User: The target is the Clp R domain-containing protein from Burkholderia.

Target sequence: MMLVDLAPLMNRLNAYTRRALGKGIGQCVAYGQYEISVEHLLVNLLDDDQADIPLLLHGRNVDAALVRHAIRQSIETRRTGNVGRPAFSPLLYDLLQDAWLIASVNLNESCIRSGAIMLALVARWNYYSLGKYAPTLGKLDRNLMRREFRQIRDVSIEAHLHVCVAG

Starting minibinder: DFDFDFAKFLDQFDENNEDDVFLILIQLEEFVEELLDEKNSGKKVDFTPKVYEAKYVIDKVKEFFKKNGYSEDLKEAFERVKKLFKKLK

The two are predicted to dock like this:
Amino acid sequence: MMLVDLAPLMNRLNAYTRRALGKGIGQCVAYGQYEISVEHLLVNLLDDDQADIPLLLHGRNVDAALVRHAIRQSIETRRTGNVGRPAFSPLLYDLLQDAWLIASVNLNESCIRSGAIMLALVARWNYYSLGKYAPTLGKLDRNLMRREFRQIRDVSIEAHLHVCVAG
Amino acid sequence: DFDFDFAKFLDQFDENNEDDVFLILIQLEEFVEELLDEKNSGKKVDFTPKVYEAKYVIDKVKEFFKKNGYSEDLKEAFERVKKLFKKLK
């Protein structure tokens, strides 16, 4: 059951994150899968090494390529055969809501940047991590990740993506 | 390359369901962004068929907006797509 409307939440995404979600939806449809998942979003958030998540992982000595590979493997095991439109998974909704709270309250950001999504994943790791990528990301500490975000915030390509809200 | 089948998707969705319309808008936005990336890459490829496909879907969505009282958030998503499409000129 959806607790918030899709469009207003998605309109809070910055351009990089919104494009990653679009790619994930397209992949879910192309594979004939039933749910647009956290994995579909996350794999595409790893596409550009100069964006928040790869920079955070690098700063924490985590190989983003290995994480991306493990996420792709998780996606490939999901149920197929859907001839209709997929649904957004409840975990994906929860993750984006958590990320908005982190971005707006903790980071004082006007948009959801992908670093906020990673911080949300780490903050509630036991709730979100269900795939083969979990052991690799399970070592990440919430406080160290927040510190690392402050280091990469201004050098990330997402630093300049401010237009996501009526503005 | 992005290879979303808009014709099939348009046949199966519910225009009265704002989430379905939003799915089209997100996919269309990504499609146009890929076209802009390809155009800006300097490749000499005829983008005319893909530009016409994007235009066709935009025109269909305009018809949906004429028939339906959609939320301001959905209108904002559509304005974003239209603004992006104008950059393909």

Expert: The structures, like any rise, fall or lack of change in binding, are computational estimates rather than measurements.

User: What does Q to M at position 27 of the binder do?

Expert: Predicted binding is stronger. In the binder's second helix, Q27 lies against target I25 and hydrogen-bonds to the backbone of G26. Methionine gives up that bond but keeps I25 and reaches V29, so a flexible, nonpolar side chain seems to suit this greasy patch. This mutant becomes the working design.

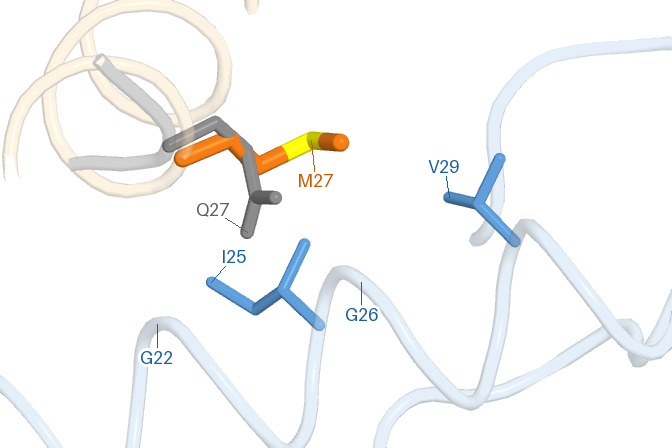
Q to M at position 27, with the old side chain gray, the new one orange and target G22, I25, G26 and V29 blue. The close-ups each come from a single predicted structure, whose polar contacts are dashed; the discussion ignores those that don't recur across predictions.

User: What about D to W at position 20 with E to Y at position 29?

Expert: Predicted binding is far weaker. In the working design, these second-helix acids form salt bridges, D20 with target R85 and E29 with target R18. Bulky aromatics remove both charges, but the mutant cannot be placed reliably on the target, so its contacts and each mutation's share are unknown.

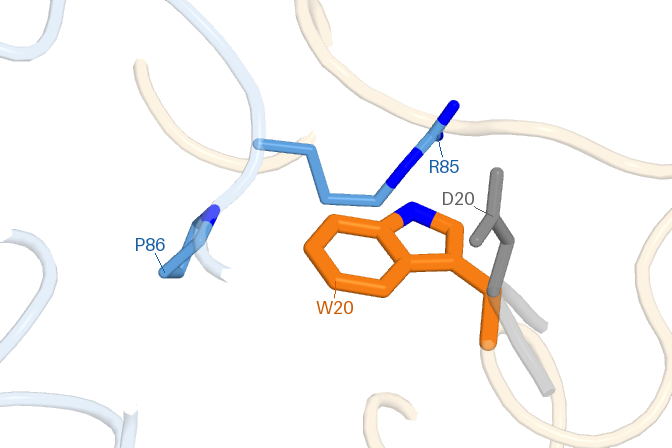
D to W at position 20, with target R85 and P86.

User: And D to T at position 20 with D to E at position 73?

Expert: This pair weakens predicted binding. Threonine still touches target R85 but cannot form the salt bridge. In the fourth helix, E73 keeps the aspartate's contacts with target A7, P8 and N11. The lost charge at 20 is the likelier cause, though neither mutation is tested alone.

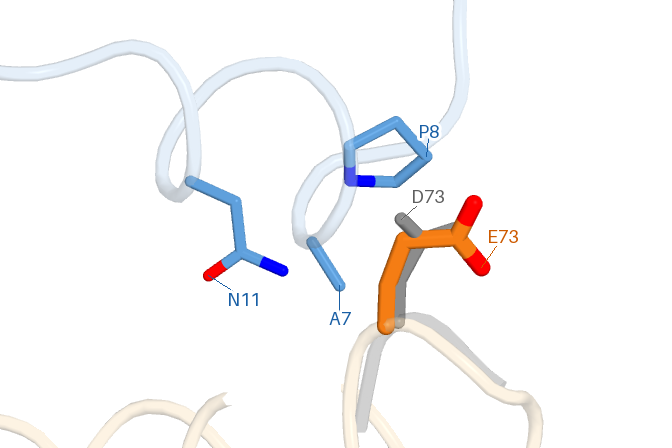
D to E at position 73, with target A7, P8 and N11.

User: What happens with A to L at position 77?

Expert: Predicted binding is weaker. Either side chain at this fourth-helix position only grazes target N11. Elsewhere, binder D73 gains a hydrogen bond to N11 and binder D19 loses touch with target L6, but the contacts offer no clear explanation.

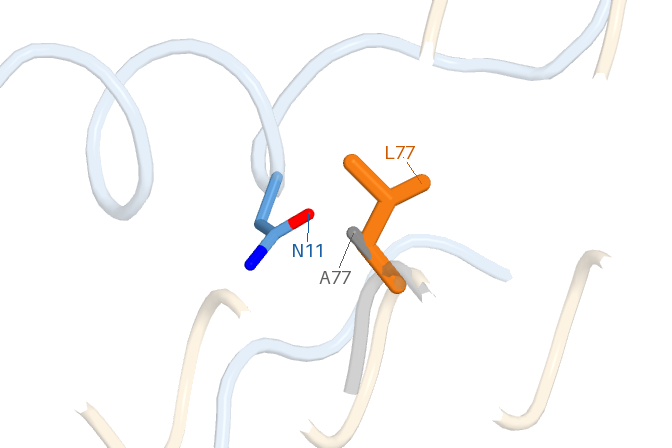
A to L at position 77, with target N11.

User: Suppose A to L at position 77 comes with D to E at position 19?

Expert: The mutant again has weaker predicted binding than the working design. In the second helix, E19 retains the aspartate's contact with target L6 and reaches F88, hydrogen-bonding to its backbone. L77 still just brushes target N11 and, being unfavorable alone, may account for the loss.

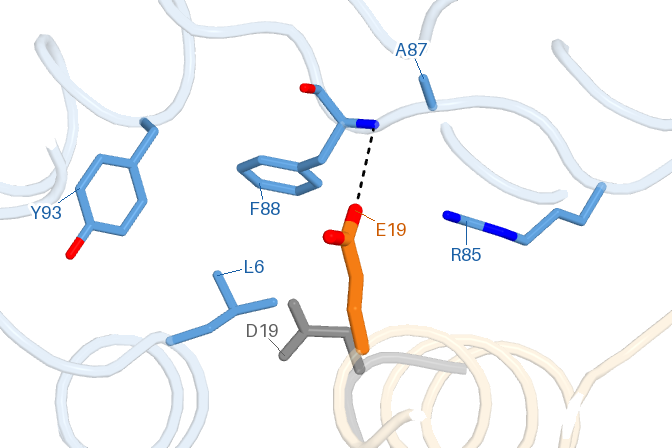
D to E at position 19, with target L6, R85, A87, F88 and Y93.

User: How about E to H at position 34 and A to R at position 77?

Expert: Predicted binding becomes much weaker. Beforehand, binder E34 and A77 only skim target R19 and N11, respectively. The mutant has no trustworthy modelled placement, so the cause is unclear, although a new arginine might be unwelcome on this arginine-rich surface.

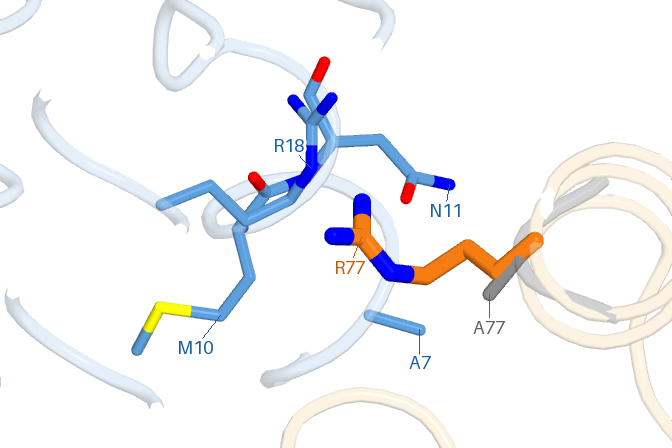
A to R at position 77, laid onto the earlier design's pose, with target A7, M10, N11 and R18.

User: What do I to L at position 26 and E to Y at position 30 do?

Expert: Together they make predicted binding stronger. Both sit in the second helix. Where I26 touches target I25, leucine also reaches R18 and L21. Tyrosine surrenders the glutamate's salt bridge to target R19 but lies along R19, G22 and K23, while binder E33 picks up a bridge to R19. Fuller coverage of this target helix probably helps, though the credit cannot be divided. This is the new working design.

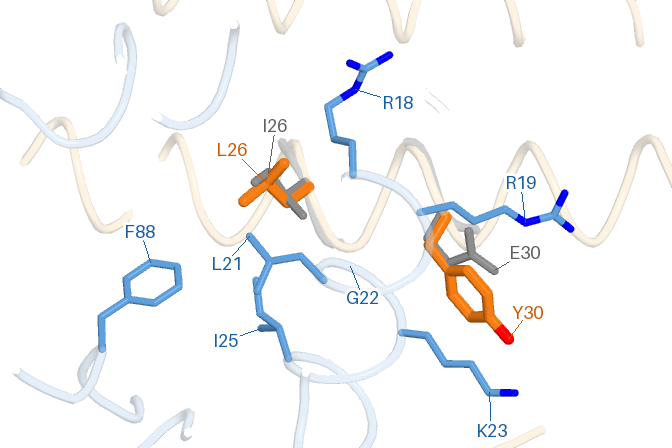
I to L at position 26 and E to Y at position 30, with target R18, R19, L21, G22, K23, I25 and F88.

User: And M to L at position 27 with Y to H at position 30?

Expert: Predicted binding weakens. Leucine meets target I25 as methionine does, but the smaller histidine keeps only G22 and K23, letting go of R19. Binder L26 also slips away from target L21. Looser packing may be responsible, and M27 and Y30 stay.

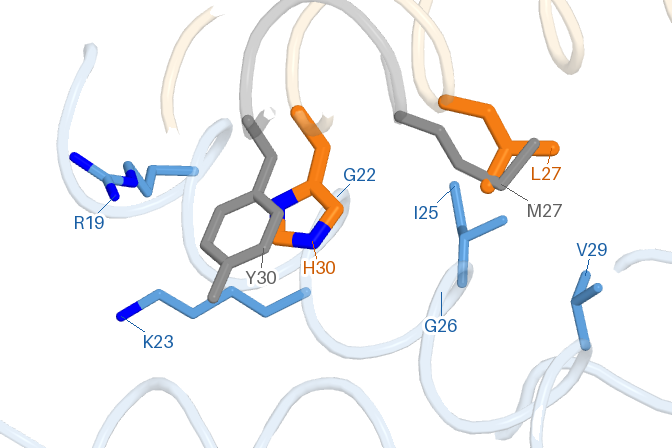
M to L at position 27 and Y to H at position 30, with target R19, G22, K23, I25, G26 and V29.

User: What about E to R at position 29?

Expert: The reversal gives weaker predicted binding. A salt bridge with target R18 is replaced by two positive charges side by side. Binder E33 now pairs with R18, apparently without offsetting the repulsion.

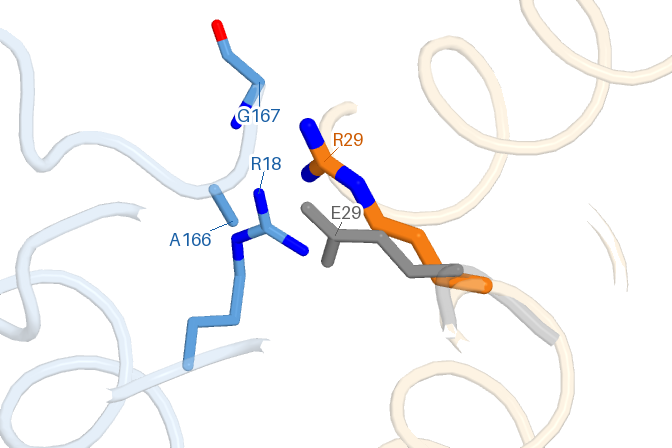
E to R at position 29, with target R18, A166 and G167.

User: How does Q to W at position 12 fare?

Expert: Predicted binding is about the same. From the first helix, glutamine touches target G84, and tryptophan extends over R85 and P86 too. Covering more of this loop brings no evident benefit, so Q12 stays.

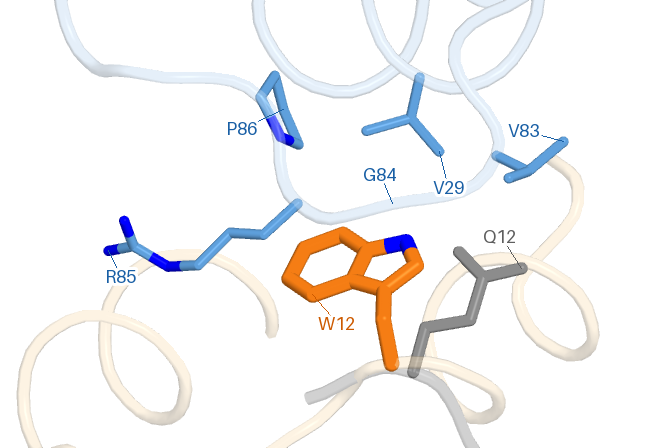
Q to W at position 12, with target V29, V83, G84, R85 and P86.

User: And F to L at position 2 with E to K at position 34?

Expert: There is little change in predicted binding. In the binder's opening loop, leucine touches target G26 instead of the phenylalanine's A30 and Y31. K34 hardly meets target R19, and both E34's and E33's salt bridges to it disappear. Those bridges seem dispensable, unless the mutations offset each other. Neither is kept.

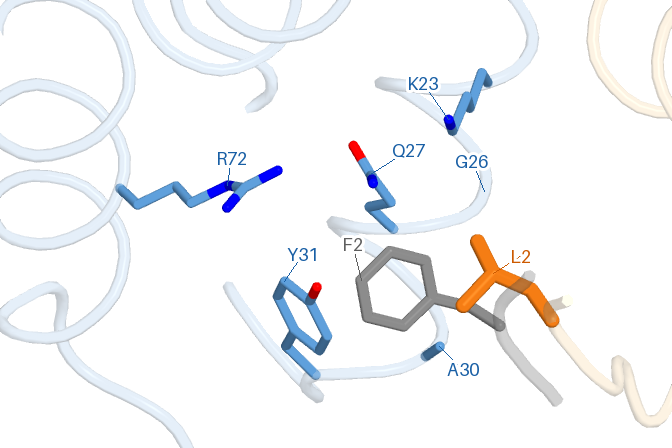
F to L at position 2, with target K23, G26, Q27, A30, Y31 and R72.

User: What about E to S at position 33 with R to K at position 80?

Expert: Here predicted binding is weaker. Serine stays against target R19 without the salt bridge. In the fourth helix, lysine remains near the like-charged target R18 and gains V165, but loses the arginine's hydrogen bond to N11. Either loss could matter.

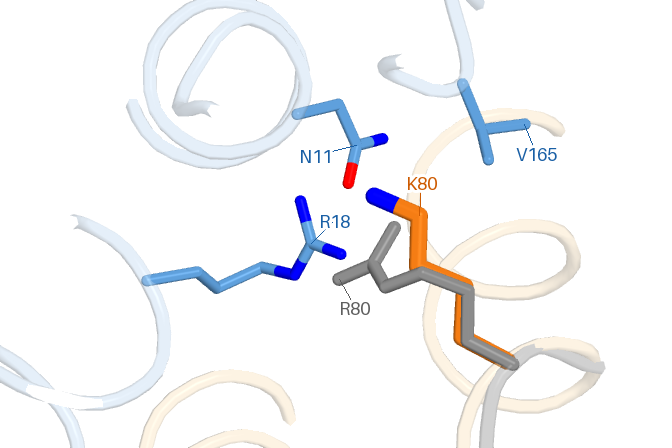
R to K at position 80, with target N11, R18 and V165.

User: What if D to E at position 19 is paired with E to N at position 29?

Expert: Stronger binding is predicted. The longer E19 keeps target L6 and now forms a salt bridge with R85. N29 rests against target R18 without the glutamate's bridge, so this position appears to tolerate a neutral residue. The new bridge may drive the gain, but neither mutation is isolated. Both enter the working design.

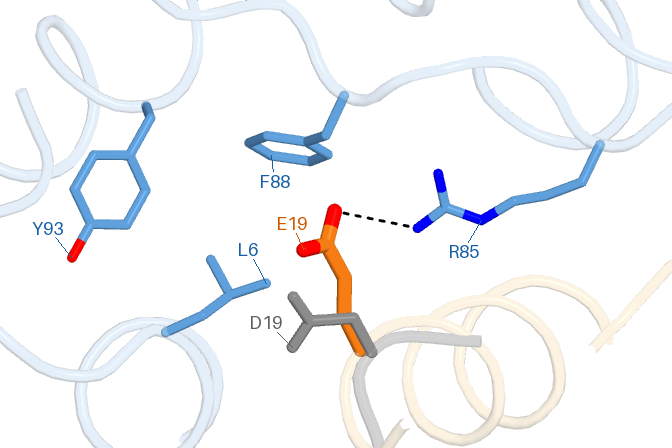
D to E at position 19, with target L6, R85, F88 and Y93.

User: What does E to P at position 34 do?

Expert: It makes predicted binding far weaker. Proline touches target R19 but loses the salt bridge. Since the mutant with lysine here loses that bridge at little cost, the likelier problem is proline disrupting the second helix.

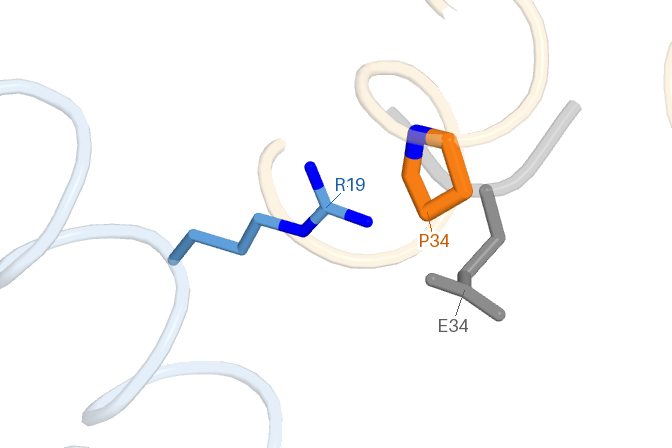
E to P at position 34, with target R19.

User: And N to D at position 17 with E to S at position 33?

Expert: Predicted binding is essentially unchanged. Binder N17, in a loop, has no consistent target contact, whereas aspartate forms a salt bridge with R85. Serine touches target R19 as E33 does. This hints that R to K at position 80 caused the earlier loss with S33, although D17 could be masking a cost. Neither mutation is kept.

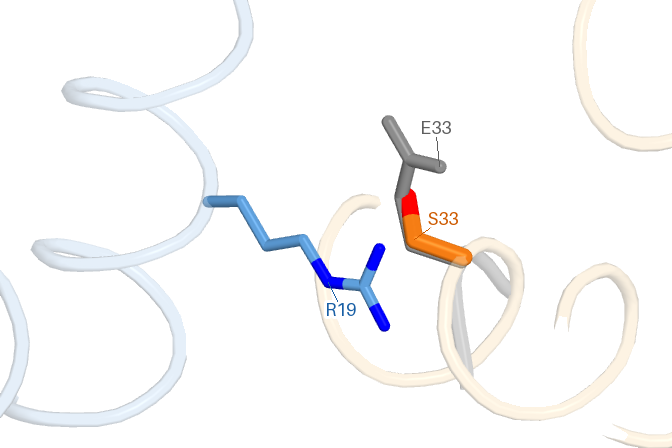
E to S at position 33, with target R19.

User: Which design is best overall?

Expert: The working design carrying E19, L26, M27, N29 and Y30. Its predicted binding is far stronger than the starting design's, and its interface is modelled with confidence.

Final sequence: DFDFDFAKFLDQFDENNEEDVFLILLMLNYFVEELLDEKNSGKKVDFTPKVYEAKYVIDKVKEFFKKNGYSEDLKEAFERVKKLFKKLK

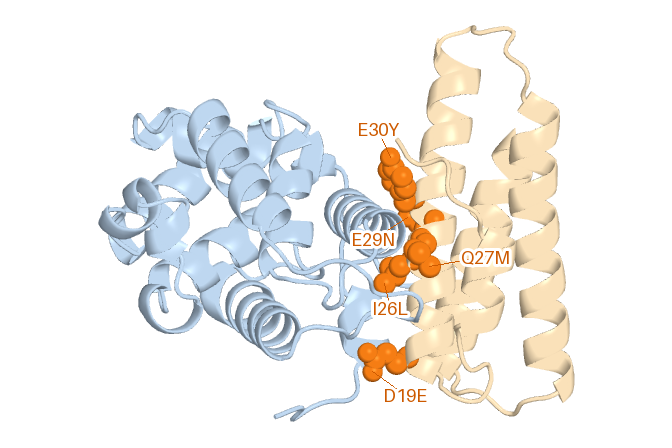
The whole final complex, with the target pale blue, the binder pale orange and side chains that differ from the start as orange spheres.

User: What does this target want from a binder?

Expert: The predictions favor an intact second helix with a nonpolar face. Binder F22 covers target A7 and M10, while L23, L26 and M27 gather around I25, and aromatic Y30 lies over G22 and K23. Acids at binder positions 19 and 20 pair with target R85, and neutral N29 is acceptable beside R18. From the fourth helix, D73 and R80 hydrogen-bond to target N11, with a small alanine preferred at 77. Acids near target R19 seem less critical, and extra loop contacts from binder positions 12 and 17 show no clear gain.

The predictions argue against arginine at 29, proline at 34 and leucine at 77. Less certainly, since these mutations come in pairs, they also disfavor removing the acid at 20, shrinking Y30 or replacing R80.